# Designing a minibinder for a YCII-related domain-containing protein

The target is a YCII-related domain-containing protein.

Target sequence: MTQSFFLIQYVQTGSNALREEKRGEHIAYRKGLGEALALAGPLLDDEGRPVGSVIILAAGSKADADRLATGDPFVEAGLLALESIKPMRIAAMVPPRP

Starting binder sequence: MSEEEILRRLLRRGERAYRRARRAGRISEEELRRLLRQFRASYRHAGNVELFRRATSIFIRRLGQ

Structure prediction before any mutation:
Amino acid sequence: MTQSFFLIQYVQTGSNALREEKRGEHIAYRKGLGEALALAGPLLDDEGRPVGSVIILAAGSKADADRLATGDPFVEAGLLALESIKPMRIAAMVPPRP
Amino acid sequence: MSEEEILRRLLRRGERAYRRARRAGRISEEELRRLLRQFRASYRHAGNVELFRRATSIFIRRLGQ
């Protein structure tokens, strides 16, 4: 069965202090997604400060992707709000370098 | 109008949308409570009016899907 991927964008609606407070819970959530998580990272403004997040998530449906994406402790805490989910295909990907 | 009053007006707008969605019955009670809890958390931790306005818009959209 071929897995579908979804591009998920969040907007940050809470403070960076709240982001730091919840960072550990968020990391545990990300680890729990395992192989379903193809890509994750903060979206930054021009000064390098977080203004949101993006993930690319393997899921069986858009509804499943929505459920997984909104299970993030950042969403539960009101730090991030789910802005969009779009199906996509991954044509190329290069791992980030250290 | 003060920033606190604007935030409270946005909160009430979202709560009215919540009540409309609940009456419509298209979303389960469990999911409605989860969405409202998250929206209220955004209010408590709002960084400013602009950010909470965006959170409110997103919440209302999710209630109408």
């Amino acid at each position: 069965m071929t897995q579908s991927f979804f591009l998920i964008q969040y907007v940050q609606t809470g403070s960076n202090a709240l982001r730091e407070e919840k960072r550990g819970e968020h990391i545990a959530y990300r680890k729990g997604l395992g192989e379903a998580l193809a890509l994750a990272g903060p979206l930054l403004d021009d000064e390098g400060r977080p203004v949101g997040s993006v993930i690319i998530l393997a899921a069986g449906s858009k509804a499943d992707a929505d459920r997984l994406a909104t299970g993030d402790p950042f969403v539960e805490a009101g730090l991030l709000a789910l802005e969009s989910i779009k199906p996509m295909r991954i044509a190329a990907m290069v791992p980030p370098r250290p | 109008m003060s920033e606190e009053e604007i935030l409270r007006r946005l909160l009430r707008r979202g709560e009215r949308a919540y009540r409309r969605a609940r009456r419509a019955g298209r979303i389960s009670e469990e999911e409605l409570r989860r969405l409202l809890r998250q929206f209220r958390a955004s209010y408590r931790h709002a960084g400013n009016v602009e950010l909470f306005r965006r959170a409110t818009s997103i919440f209302i959209r999710r209630l109408g899907q």

All structures and binding effects described here are computed, not observed in experiments.

## 1. Q38K + R62H

Q38K + R62H brings a large predicted loss. In the parent, here the starting binder, Q38 on helix 2 lies against target V75 and E76 and hydrogen-bonds to the latter, while R62 on helix 3 forms a salt bridge with target D66. The candidate has no reliable binding pose, and the two substitutions cannot be judged separately.

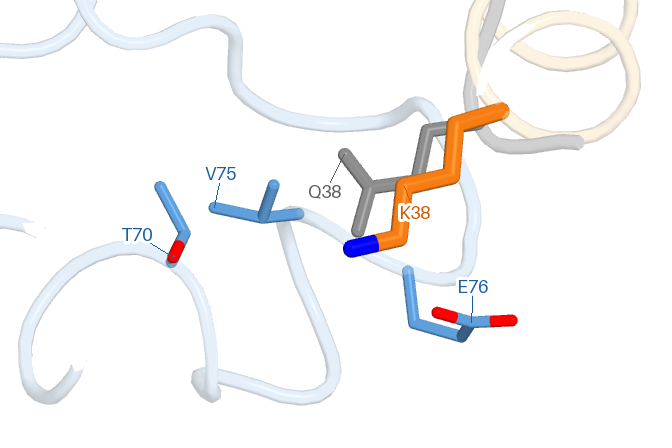
Q38K near T70, V75 and E76, with the old side chain gray, the new one orange and target residues blue. Dashes in these pictures mark polar contacts in a single prediction; only those that persist from model to model count as bonds in the text.

## 2. R62Q

R62Q alone is expected to hurt badly. Glutamine can form hydrogen bonds but lacks the charge that pairs arginine with target D66. The modelled placement again becomes uncertain, suggesting that this salt bridge anchors the binder.

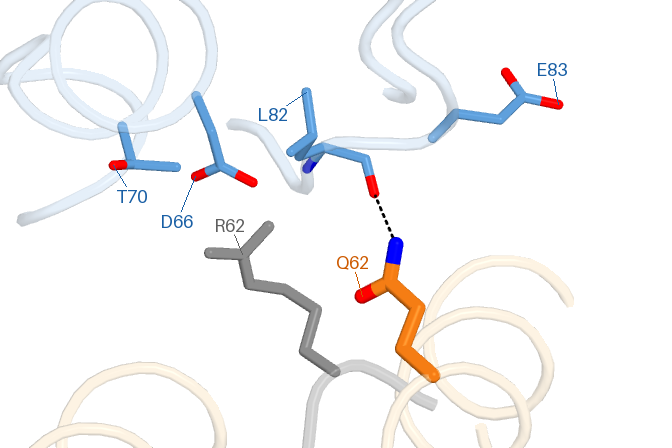
R62Q with target D66, T70, L82 and E83.

## 3. R54Q

R54Q is predicted to be harmless. The helix 3 arginine rests against V11 in a target strand, whereas glutamine only grazes it. That contact appears to matter little here, and the parent is retained.

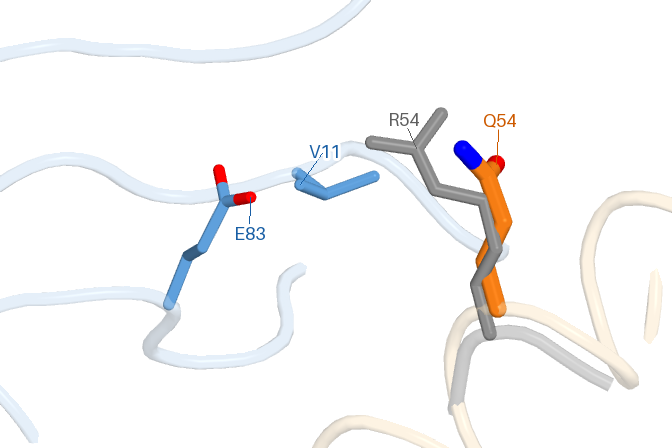
R54Q beside target V11 and E83.

## 4. F59Y

F59Y gives a large predicted gain and becomes the parent. On helix 3, phenylalanine has no consistent target contact, but tyrosine packs against target A81. Binder Q38 also gains a hydrogen bond to the backbone of target T70, while binder R34 and S42 lose theirs to the backbones of target T70 and G78. The benefit may come from the new packing or this wider adjustment; the added hydroxyl has no evident bonding partner on the target.

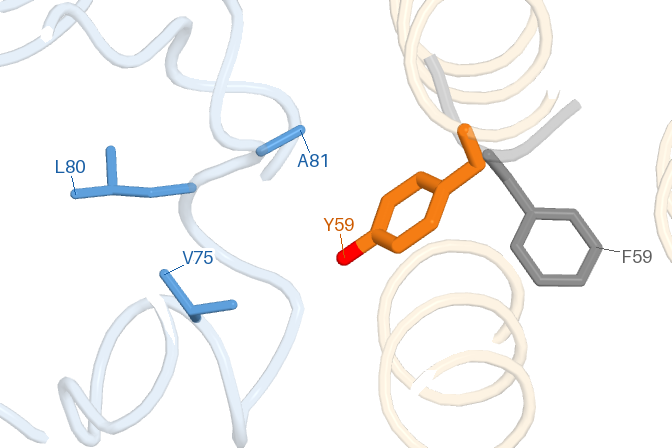
F59Y near target V75, L80 and A81.

## 5. R54A

R54A is expected to hurt. In this parent, R54 both touches target V11 and forms a salt bridge with target E83, and alanine keeps neither contact. The contrast with R54Q may reflect glutamine's greater reach, or a salt bridge that the earlier parent lacked.

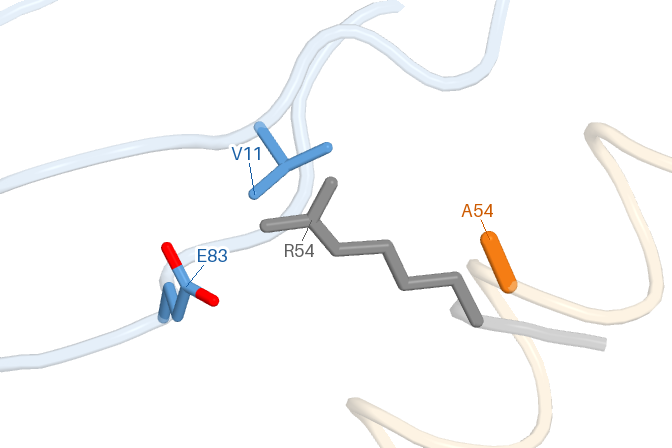
R54A beside target V11 and E83.

## 6. R62L

A large loss is predicted for R62L. Leucine offers only hydrocarbon to the carboxylate of target D66, and no convincing pose emerges. With polar and nonpolar replacements both faring poorly, arginine's charge and reach are the likely requirements.

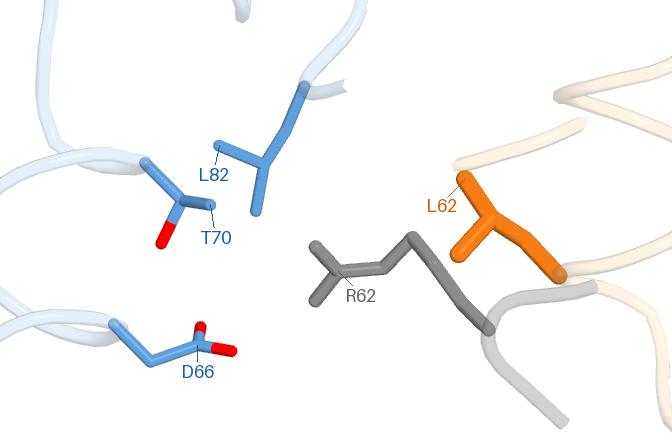
R62L with target D66, T70 and L82.

## 7. R37K + R54K

R37K + R54K is predicted to be harmful. On helix 2, position 37 loses its salt bridge with target E76, and neighboring Q38 loses its hydrogen bond to the same residue. Binder K54 still touches target V11 but no longer pairs with E83. Lysine preserves charge, yet its shorter side chain and single amino group may not reproduce arginine's geometry. Either substitution could be responsible.

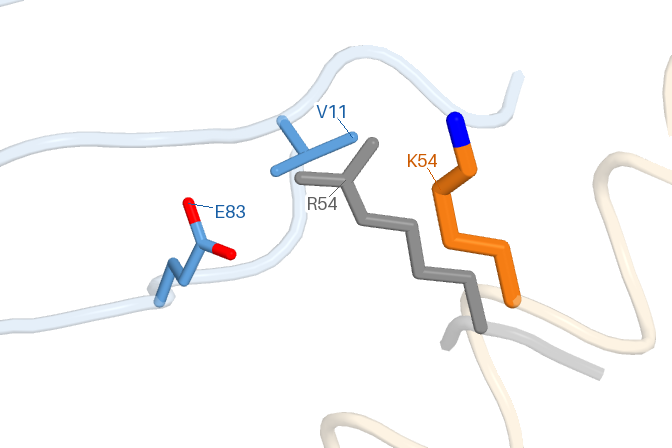
R54K beside target V11 and E83.

## 8. H45N

H45N is expected to help and is carried forward. Like histidine, asparagine at this end of helix 2 packs against target L18, and it adds a hydrogen bond to the backbone of target A77. The compact amide seems well placed to serve both partners.

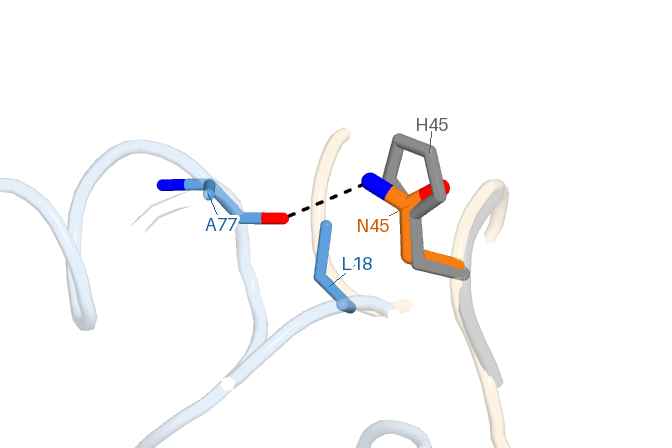
H45N with target L18 and A77.

## 9. N45L

N45L produces a large predicted loss. Leucine touches target L18, G78 and L79 but cannot hydrogen-bond to A77. The backbone bond between binder G47 and target T13 also disappears, as does the salt bridge from binder R54 to target E83. The extra nonpolar contact apparently comes at the expense of a precise polar fit.

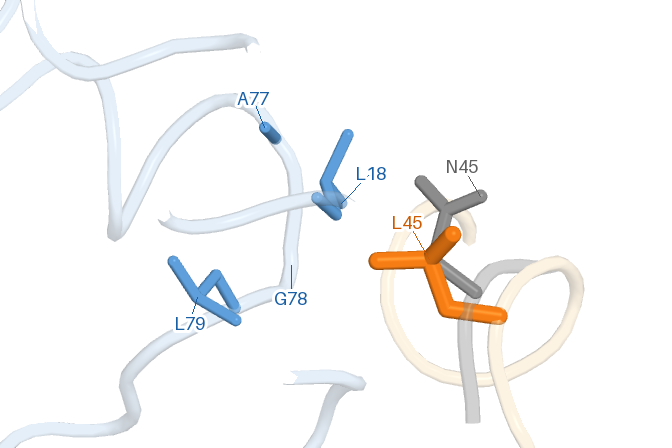
N45L among target L18, A77, G78 and L79.

## 10. R34S

R34S is predicted to be very harmful. Arginine reaches from helix 2 to hydrogen-bond with target T70; the short serine makes no lasting contact. Binder R37 loses its salt bridge with target E76, Q38 loses its hydrogen bonds to target T70 and E76, and binder E31 approaches the similarly charged target D66. New contacts from binder L51 to target G14 and binder R61 to target E83 do not compensate. R34 may therefore help position the whole helix.

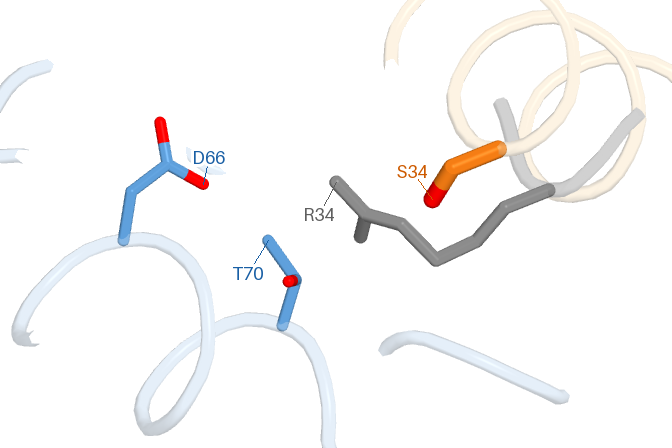
R34S near target D66 and T70.

## 11. L51A

L51A is expected to make little difference, and the parent stays. Both side chains pack from helix 3 against T13 in a target loop, so leucine's additional bulk seems dispensable.

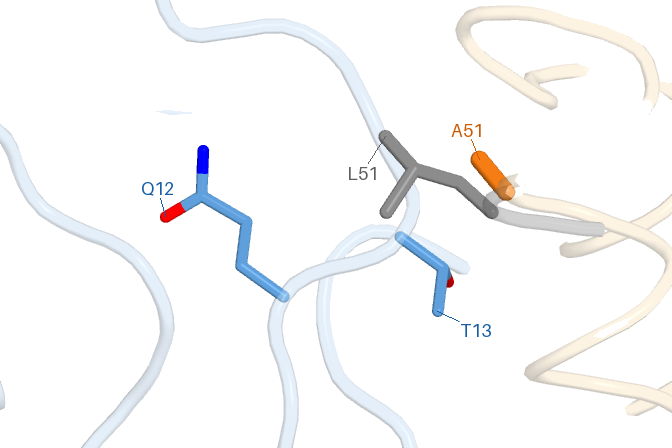
L51A beside target Q12 and T13.

## 12. G47F

G47F is expected to hurt severely. Glycine, in the loop between binder helices 2 and 3, makes a backbone-to-backbone hydrogen bond with target T13. Phenylalanine lies across target T13, G14 and S15, but that bond is lost. The ring probably keeps the two backbones from meeting closely.

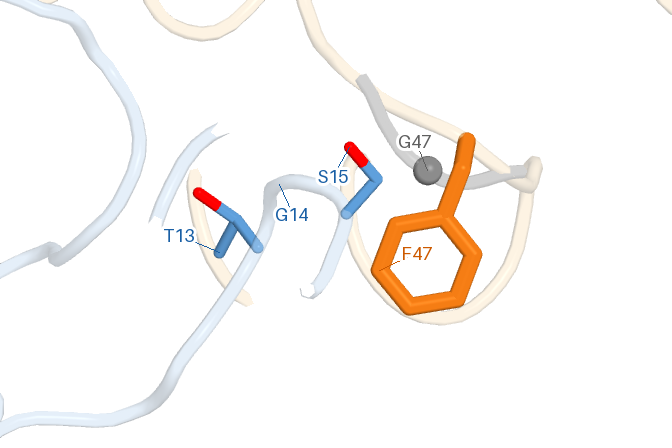
G47F against target T13, G14 and S15.

## 13. A41V + L51N

For A41V + L51N, the predicted loss is large. Binder V41, on helix 2, still packs against target A77, while N51 keeps the contact with target T13 and adds G14. Binder R54 gains a hydrogen bond to the backbone of target Q12. However, binder Q38 no longer packs against target V75 and E76, and binder G47 loses its bond to T13. Crowding by valine or polarity at position 51 could be the cause.

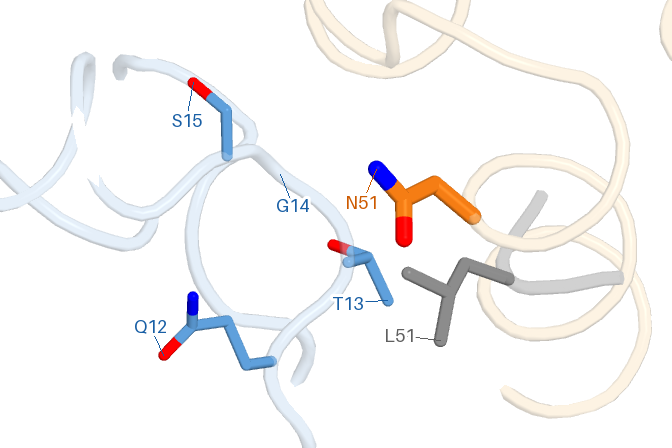
L51N near target Q12, T13, G14 and S15.

## 14. R37I + A55N

R37I + A55N is predicted to be very harmful. Isoleucine cannot replace the salt bridge to target E76, and asparagine puts a larger, polar group where helix 3 presents a methyl to target T13. The pose is too uncertain to show the new contacts, and neither substitution can be singled out.

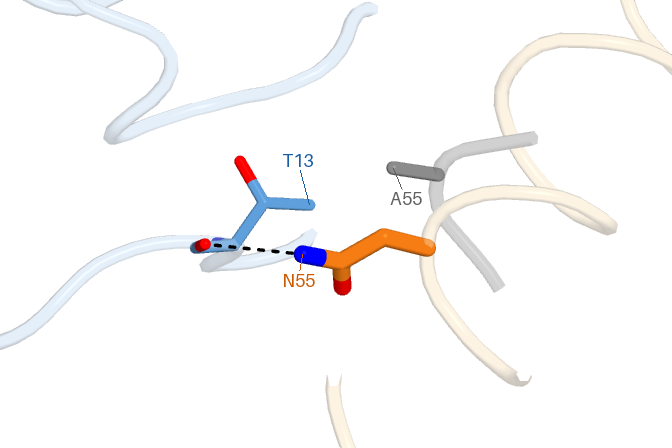
A55N beside target T13.

## 15. A46Q

A46Q gives a predicted loss. Alanine and glutamine at this binder loop position both merely brush target T13, so the contacts do not explain the result.

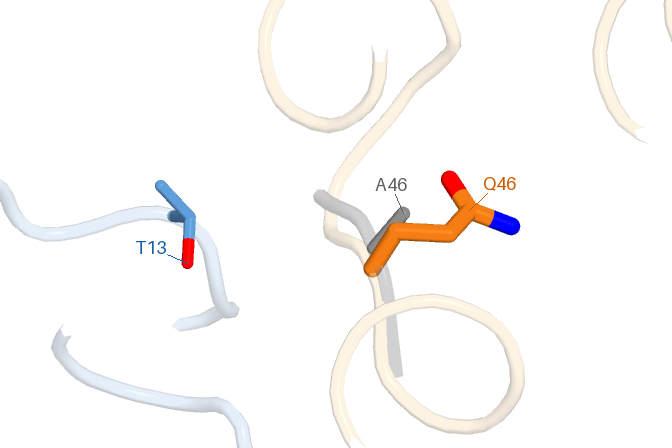
A46Q near target T13.

## 16. N45G

N45G is expected to hurt. Glycine gives up the packing on target L18 and the hydrogen bond to A77, leaving only glancing contacts nearby. Binder R37 and Q38 also lose their polar links to target E76, and Q38 its bond to target T70. As with histidine and leucine, the comparison suggests that asparagine's bond to A77 is valuable.

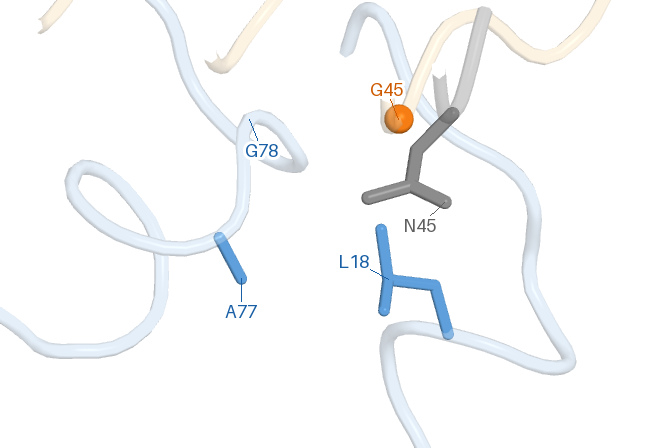
N45G with target L18, A77 and G78.

## 17. S42A + G47A

S42A + G47A is predicted to be helpful, and both substitutions are kept. Position 42, on helix 2, gives up a hydrogen bond to target T13 and now only skims T13 and G78. Binder A47 preserves the backbone bond to T13 and adds packing against target G14. A methyl apparently fits where a phenyl ring disrupts the pairing, although the gain cannot be assigned to either substitution alone.

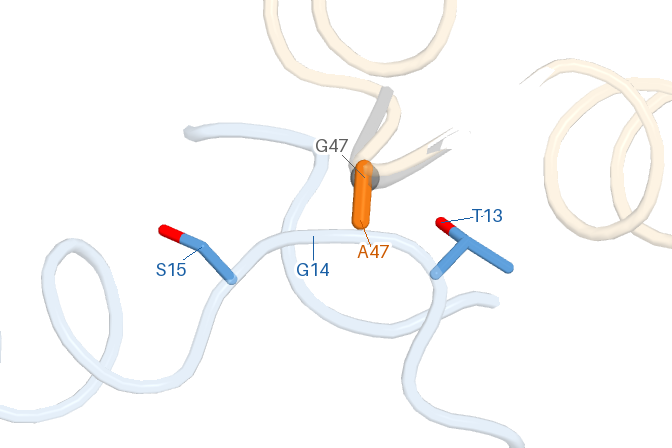
G47A against target T13, G14 and S15.

## The resulting design

The best design carries S42A + H45N + G47A + F59Y. It has a confidently modelled interface and a large predicted gain over the starting binder.

Final binder sequence: MSEEEILRRLLRRGERAYRRARRAGRISEEELRRLLRQFRAAYRNAANVELFRRATSIYIRRLGQ

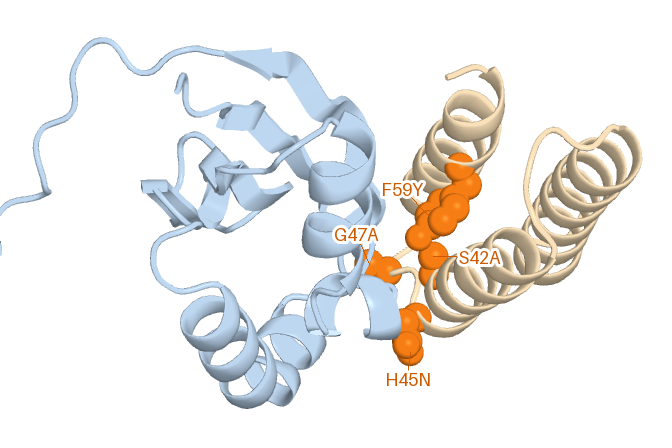
The whole final complex, with the target pale blue, the binder pale orange and side chains that differ from the start as orange spheres.

## What this target wants from a binder

The predictions favor long polar side chains facing the target's helical residues. Binder R62, paired with target D66, and R34, bonded to target T70, have the clearest support. Binder R37 and Q38 engage target E76, though neither is tested alone, and binder E30 pairs with target R67.

Along the target's strands, they favor tyrosine at binder position 59 against A81, alongside I58, and a long side chain at 54, where arginine reaches V11 and E83.

Around target T13, G14, L18 and A77, they favor compact residues that allow backbone hydrogen bonds: asparagine at binder position 45 and alanine at 47, the latter together with alanine at 42. Alanines at 41 and 55 make close contacts, and 51 accepts leucine or alanine.

The changes to avoid, by these predictions, are removing the arginines at 34 and 62, exchanging those at 37 and 54 together for lysine, placing glutamine at 46 or glycine at 45, and putting large nonpolar groups at 45 or 47, where added packing displaces hydrogen bonds.